Shaping a minibinder for acyl carrier protein

The target, a gammaproteobacterial acyl carrier protein: MELIFQSFFHQQKTSEAIMFSLNELKTIIETRFKMDVSKTSGDTSLEDIGFDSLSQLDLAQAIHKQHGIKISDDDMESISTLDDVVNYVSGKLS

The starting binder, 82 residues long: SNFAERLVERFEDKIVELIEEDEEEFARLALRIVRRELAKSLESKDFRRFVRRRLERLIEIAEEHGFEELVEELREVLEELR

Predicted complex (target, then binder):
Amino acid sequence: MELIFQSFFHQQKTSEAIMFSLNELKTIIETRFKMDVSKTSGDTSLEDIGFDSLSQLDLAQAIHKQHGIKISDDDMESISTLDDVVNYVSGKLS
Amino acid sequence: SNFAERLVERFEDKIVELIEEDEEEFARLALRIVRRELAKSLESKDFRRFVRRRLERLIEIAEEHGFEELVEELREVLEELR
């Protein structure tokens, strides 16, 4: 049991670190912005959940600190939904 | 203070924080974002004076940290508001 638990824990941690998912994004939003987005669909815009331009900058900085991905000025203007963020960041990580 | 002044104060505080964290590129990003958000409000002379005072402070702080590109961009905005 202990070896299975350690293997499962390591596998989950590694998967989250390599692949940026909607669940990972939601975790960042819930923990750093104190918002409940557990039932929010990925096609929901950041504006619709209450993000303004400063909140979007804070999110971009949080993603950079965790994954090293810097979202460019031009790309930030084209990012609208949670799925857009996930696709952008995961595309840069792969 | 009104919405535009509060936005300037929030972005000023964030830019100072980013400078202190040695995050010049994110500070430059914050400046570009606030410039876009405030474009209409900057038609007001009173609001331009409010913003110029804060830009002068940010330039001093950025110079102390050696952030030459941020200083150059801050001075560009300052000249646009004169």

The target site is mostly helical, with hydrophobic Leu54 and Leu57, polar Gln61 and His64, positive Lys70, and acids including Asp52, Asp58, Asp73 and Glu77. The binder meets it with helices 1 and 2. All structures here, and all verdicts on binding, are computed rather than measured. Each variant mutates the running best, initially the starting binder, and is compared with it.

What happens with tryptophan in place of Glu25, tyrosine in place of Phe26 and phenylalanine in place of Ala30, all in helix 2?

Prediction: The variant scores far below the running best, with no reliable placement on the target. Glu25 had paired with the target's Lys70; losing that charge while enlarging three neighbouring side chains may spoil the fit.

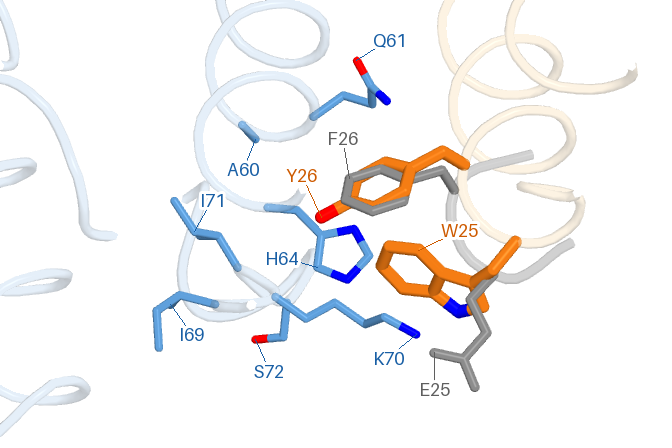
Tyr26 and Trp25 near target Gln61, His64 and Lys70, with old side chains gray, new ones orange and target residues blue. Dashes in these pictures mark polar contacts in a single prediction; the text counts only contacts that most of the models share.

What about glutamine in place of Arg10 in helix 1, with tyrosine in place of Phe26 and glutamate in place of Leu29 in helix 2?

Prediction: Binding is expected to weaken. Tyr26 hydrogen-bonds to the target's His64 and Glu29 pairs with its Lys70, but these gains apparently cannot repay the loss of Arg10's salt bridge to Asp52 and Leu29's packing against Leu57 and Asp73.

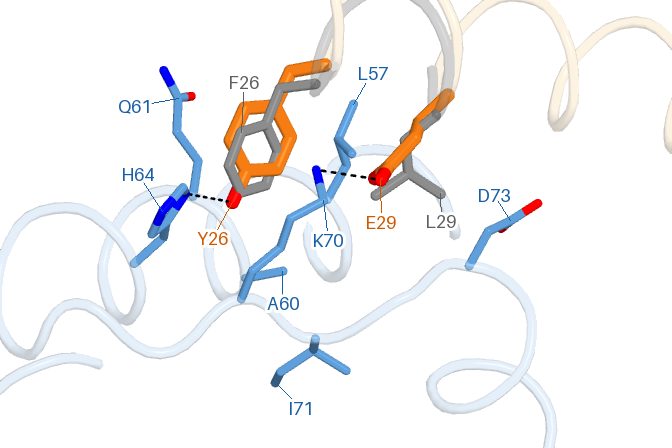
The mutations to Tyr26 and Glu29, with target Leu57, His64 and Lys70.

How does histidine in place of Leu7, in helix 1, fare?

Prediction: It scores above the running best and takes over. Leu7 had no lasting target contact, and His7 only grazes the target's Ser53. Binder Arg36 gains a salt bridge to target Asp73, but the contacts offer no direct explanation.

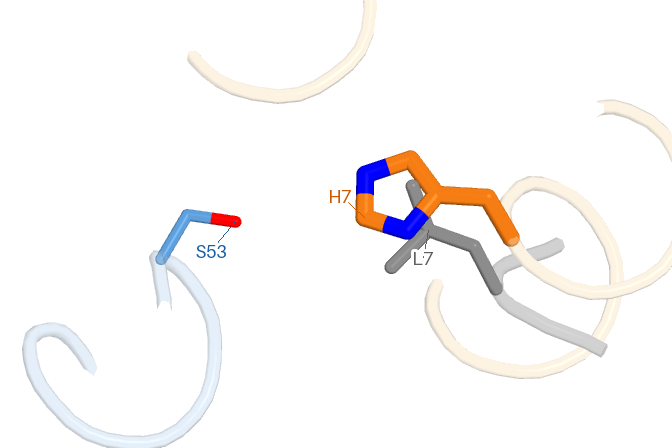
Histidine in place of Leu7, beside target Ser53.

What follows from methionine in place of Phe11 in helix 1, plus valine in place of Phe26 and aspartate in place of Glu37 in helix 2?

Prediction: Binding is expected to be far weaker, and no convincing complex emerges. The original residues touched the target from Ser53 and Leu54 across to His64, so several supports may fail together.

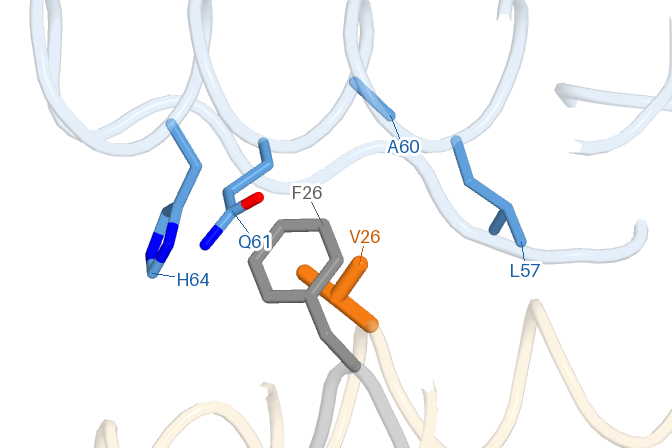
Valine in place of Phe26, near target Ala60, Gln61 and His64.

And methionine in place of loop residue Glu23, with valine in place of Phe26 and isoleucine in place of Arg28 in helix 2?

Prediction: The variant scores about level, and the running best stays. Val26 loses contact with the target's Ala60, while Met23 settles against Gln61, His64 and Lys65, where glutamate made little contact. That may compensate, along with new helix 1 contacts. Position 28 stays off the target.

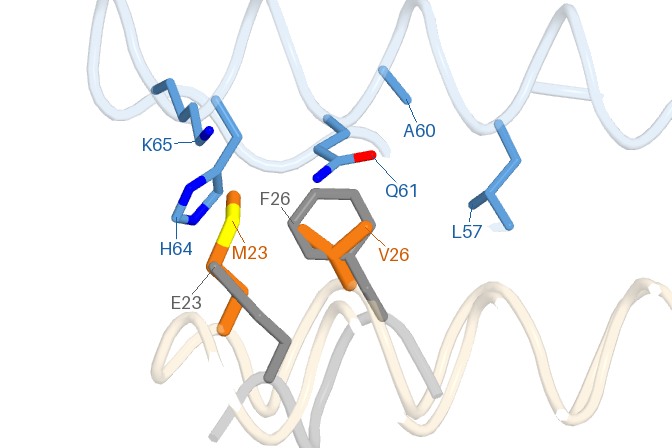
The mutations to Val26 and Met23, with target Gln61, His64 and Lys65.

What does asparagine in place of Leu29 do alone?

Prediction: It is expected to hurt. Leucine lay against the target's Leu57, Asp73 and Met76, whereas asparagine merely brushes the first two. A neutral amide seems to surrender hydrophobic packing without offering a charge pair in return.

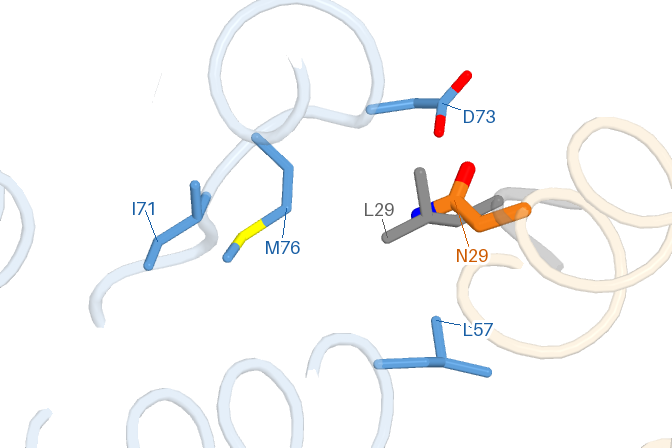
Asparagine in place of Leu29, near target Leu57, Asp73 and Met76.

What of isoleucine in place of Phe11 and histidine in place of Lys14 in helix 1, with serine in place of Glu23?

Prediction: This scores far below the running best and has no dependable binding pose. Phe11 and Lys14 both covered the target's Leu54, and a mostly neutral histidine probably cannot sustain lysine's salt bridge to Asp58.

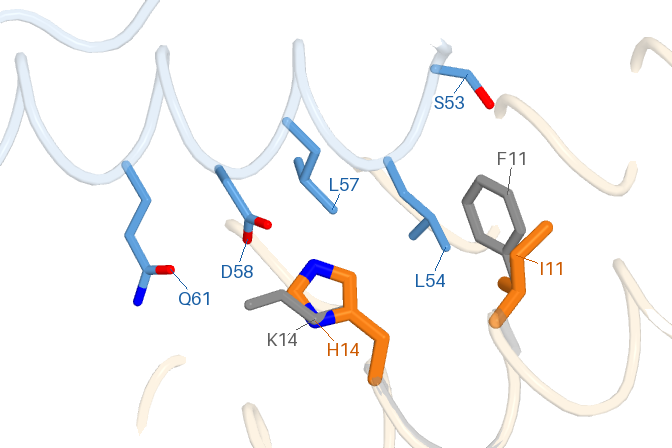
The mutations to His14 and Ile11, overlaid on the earlier design's pose near target Leu54, Leu57 and Asp58.

What comes of histidine in place of Glu23, tryptophan in place of Phe26 and aspartate in place of Leu29?

Prediction: Modelled binding is stronger, and this becomes the running best. Trp26 retains phenylalanine's contacts with the target's Ala60, Gln61 and His64, while its larger ring system reaches Leu57 and Lys70, and it hydrogen-bonds to His64. Asp29 trades hydrophobic packing for a salt bridge to Lys70, despite the nearby negative charge of target Asp73. Binder Ile33 and Arg36 gain contacts, and His23 only skims the target. The gain belongs to the mutations as a set.

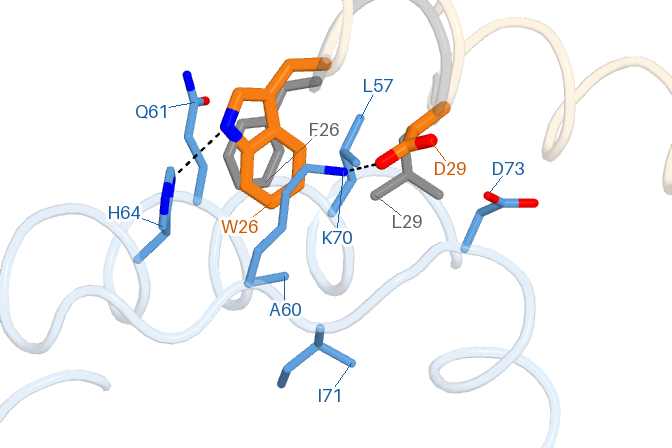
The mutations to Trp26 and Asp29, with target Leu57, His64, Lys70 and Asp73.

From there, what about leucine in place of His23, valine in place of Trp26 and leucine in place of Asp29?

Prediction: The variant is predicted to bind far worse. Leu23 finds the target's Lys65 and Leu29 its Leu57, but the His64 hydrogen bond and Lys70 salt bridge disappear. The added hydrophobic contact appears a poor exchange.

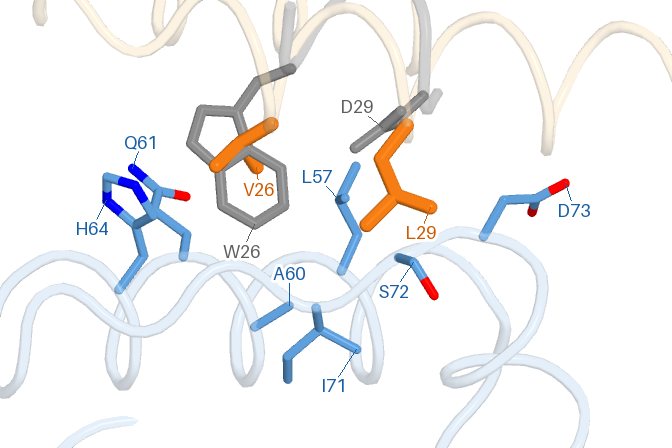
The mutations to Val26 and Leu29, with target Leu57, His64 and Asp73.

What if helix 2 carries leucine in place of Asp29, methionine in place of Arg35 and aspartate in place of Glu37?

Prediction: Together they are expected to hurt. Position 35 makes no stable target contact, and Asp37 preserves the hydrogen bond to target Ser53. Suspicion therefore falls on position 29, which loses its pairing with target Lys70, while binder Ile33 also loses packing.

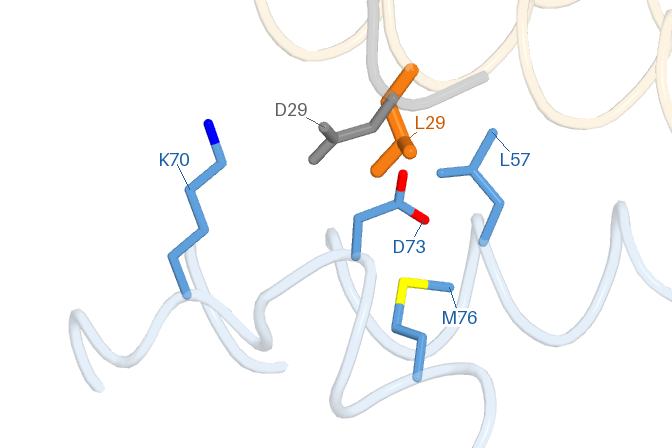
Leucine in place of Asp29, near target Leu57, Lys70 and Asp73.

How about valine in place of Trp26, leucine in place of Asp29 and, in the binder's helix 3, arginine in place of Glu64?

Prediction: Computed binding is far weaker. Val26 retains only the target's Leu57, and Leu29 cannot form a salt bridge with Lys70. These losses are likelier causes than Arg64, which lies outside the interface.

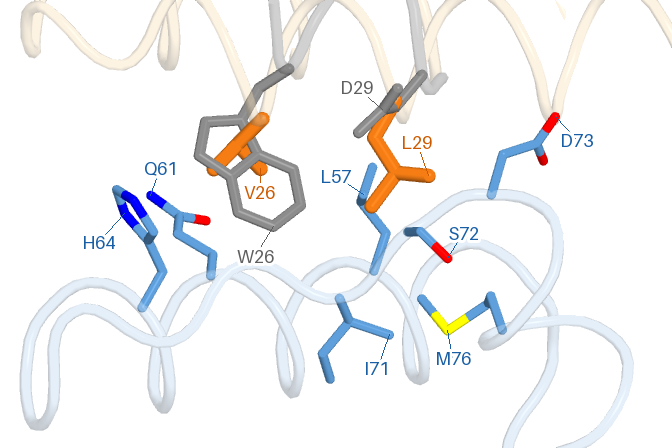
The mutations to Val26 and Leu29, with target Leu57, Gln61 and Asp73.

What results from leucine in place of Asp29 and lysine in place of Arg32 in helix 2, with aspartate in place of loop residue Ser44?

Prediction: The variant scores below the running best. Lys32 keeps arginine's salt bridge to target Asp73, and position 44 does not engage the target. Leu29 again comes with a lost Lys70 pairing and less packing by binder Ile33, suggesting that aspartate suits this Trp26 design better.

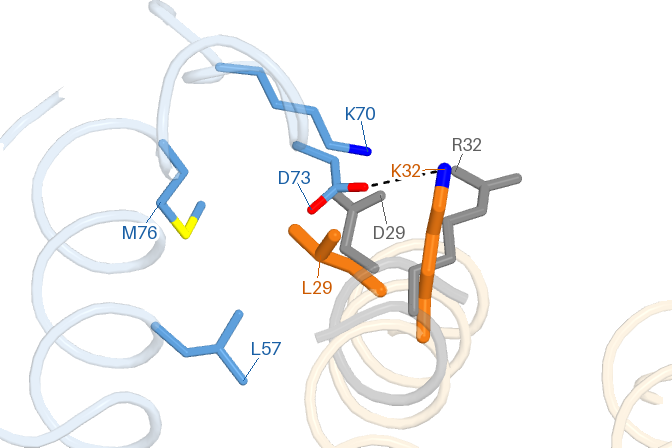
The mutations to Leu29 and Lys32, with target Lys70 and Asp73.

What is the effect of methionine in place of Ile33, in helix 2?

Prediction: It is predicted to bind worse. Methionine keeps the target's Leu57 and reaches Ser53, but gives up Asp73 and Met76. Compact, branched isoleucine probably fits this spot better than a long, flexible chain.

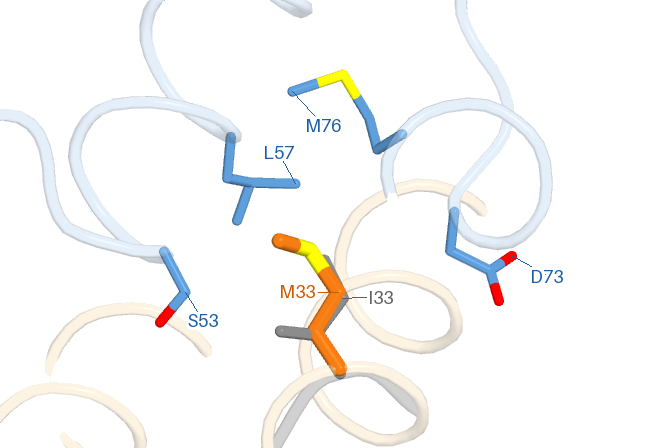
Methionine in place of Ile33, near target Ser53, Leu57, Asp73 and Met76.

And serine in place of Glu25, valine in place of Trp26 and glycine in place of Ala30?

Prediction: These are expected to hurt greatly, and the binder's placement becomes uncertain. Glu25 and Ala30 hardly touched the target, so losing tryptophan's broad contact is the likelier cause, though glycine may also loosen the helix.

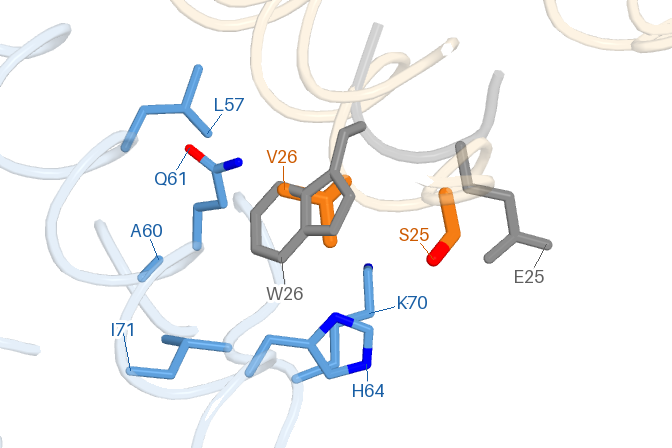
The mutations to Val26 and Ser25, with target Gln61, His64 and Lys70.

What happens with proline in place of Phe3 in helix 1, valine in place of Trp26 and leucine in place of Asp29?

Prediction: This scores far below the running best. Val26 scarcely reaches the target's Leu57, and Leu29 forfeits the Lys70 salt bridge. Position 3 has no steady partner on the target, although proline could disturb its helix.

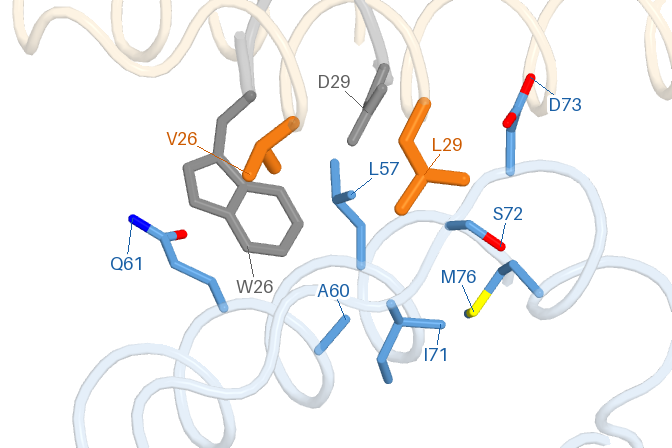
The mutations to Val26 and Leu29, with target Leu57, Ala60 and Asp73.

How does lysine in place of Leu18, in helix 1, compare?

Prediction: Modelled binding is far weaker. Either residue only grazes the target's Gln61, so local contacts do not explain the drop. Binder Lys14, Asp29 and Ile33 all lose contacts, hinting that leucine may help hold the helices in position.

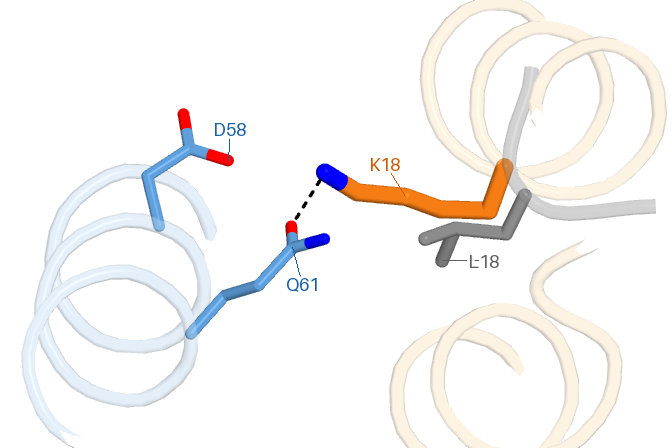
Lysine in place of Leu18, near target Asp58 and Gln61.

What does valine in place of Trp26 do by itself?

Prediction: The variant is predicted to bind far worse, with no trustworthy pose. This isolates the importance of Trp26 in this design. Valine presumably cannot span the target from Leu57 to Lys70, and its side chain cannot hydrogen-bond to His64.

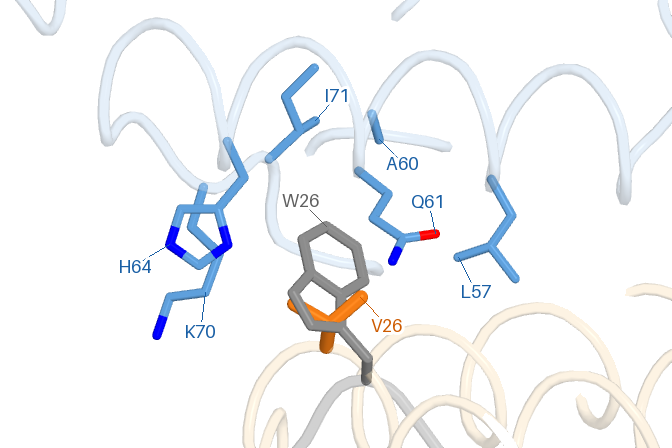
Valine in place of Trp26, near target Leu57, Gln61, His64 and Lys70.

The overall best carries His7, His23, Trp26 and Asp29, and is predicted to bind far better than the start, with a confidently modelled interface: SNFAERHVERFEDKIVELIEEDHEEWARDALRIVRRELAKSLESKDFRRFVRRRLERLIEIAEEHGFEELVEELREVLEELR

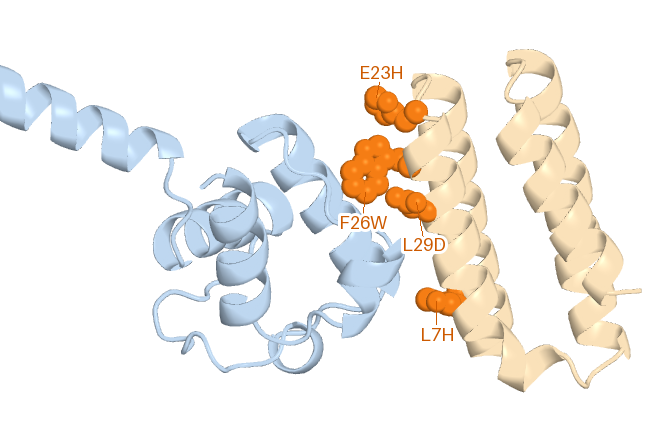
The final complex, target pale blue and binder pale orange, with side chains that differ from the start as orange spheres.

So what does this target want? The predictions favor a large aromatic at binder position 26, best of those tried a tryptophan, covering the target's Leu57, Ala60, Gln61, His64 and Lys70. Beside it they favor aspartate at 29, pairing with Lys70, though that mutation is never tested alone, and branched, hydrophobic isoleucine at 33, against Leu57, Asp73 and Met76.

Around this centre, the favored design answers the target's acids with positive charges: Arg10 to Asp52, Lys14 to Asp58, Arg32 to Asp73, and Arg36 to Asp73, Asp74 and Glu77. Binder Phe11 covers target Leu54, and Glu37 hydrogen-bonds to target Ser53. Binder His7 and Leu18 are favored despite little direct contact. The predictions argue against shrinking Trp26 to valine, against asparagine at 29, methionine at 33 or lysine at 18, and against crowding positions 25, 26 and 30 with large rings together.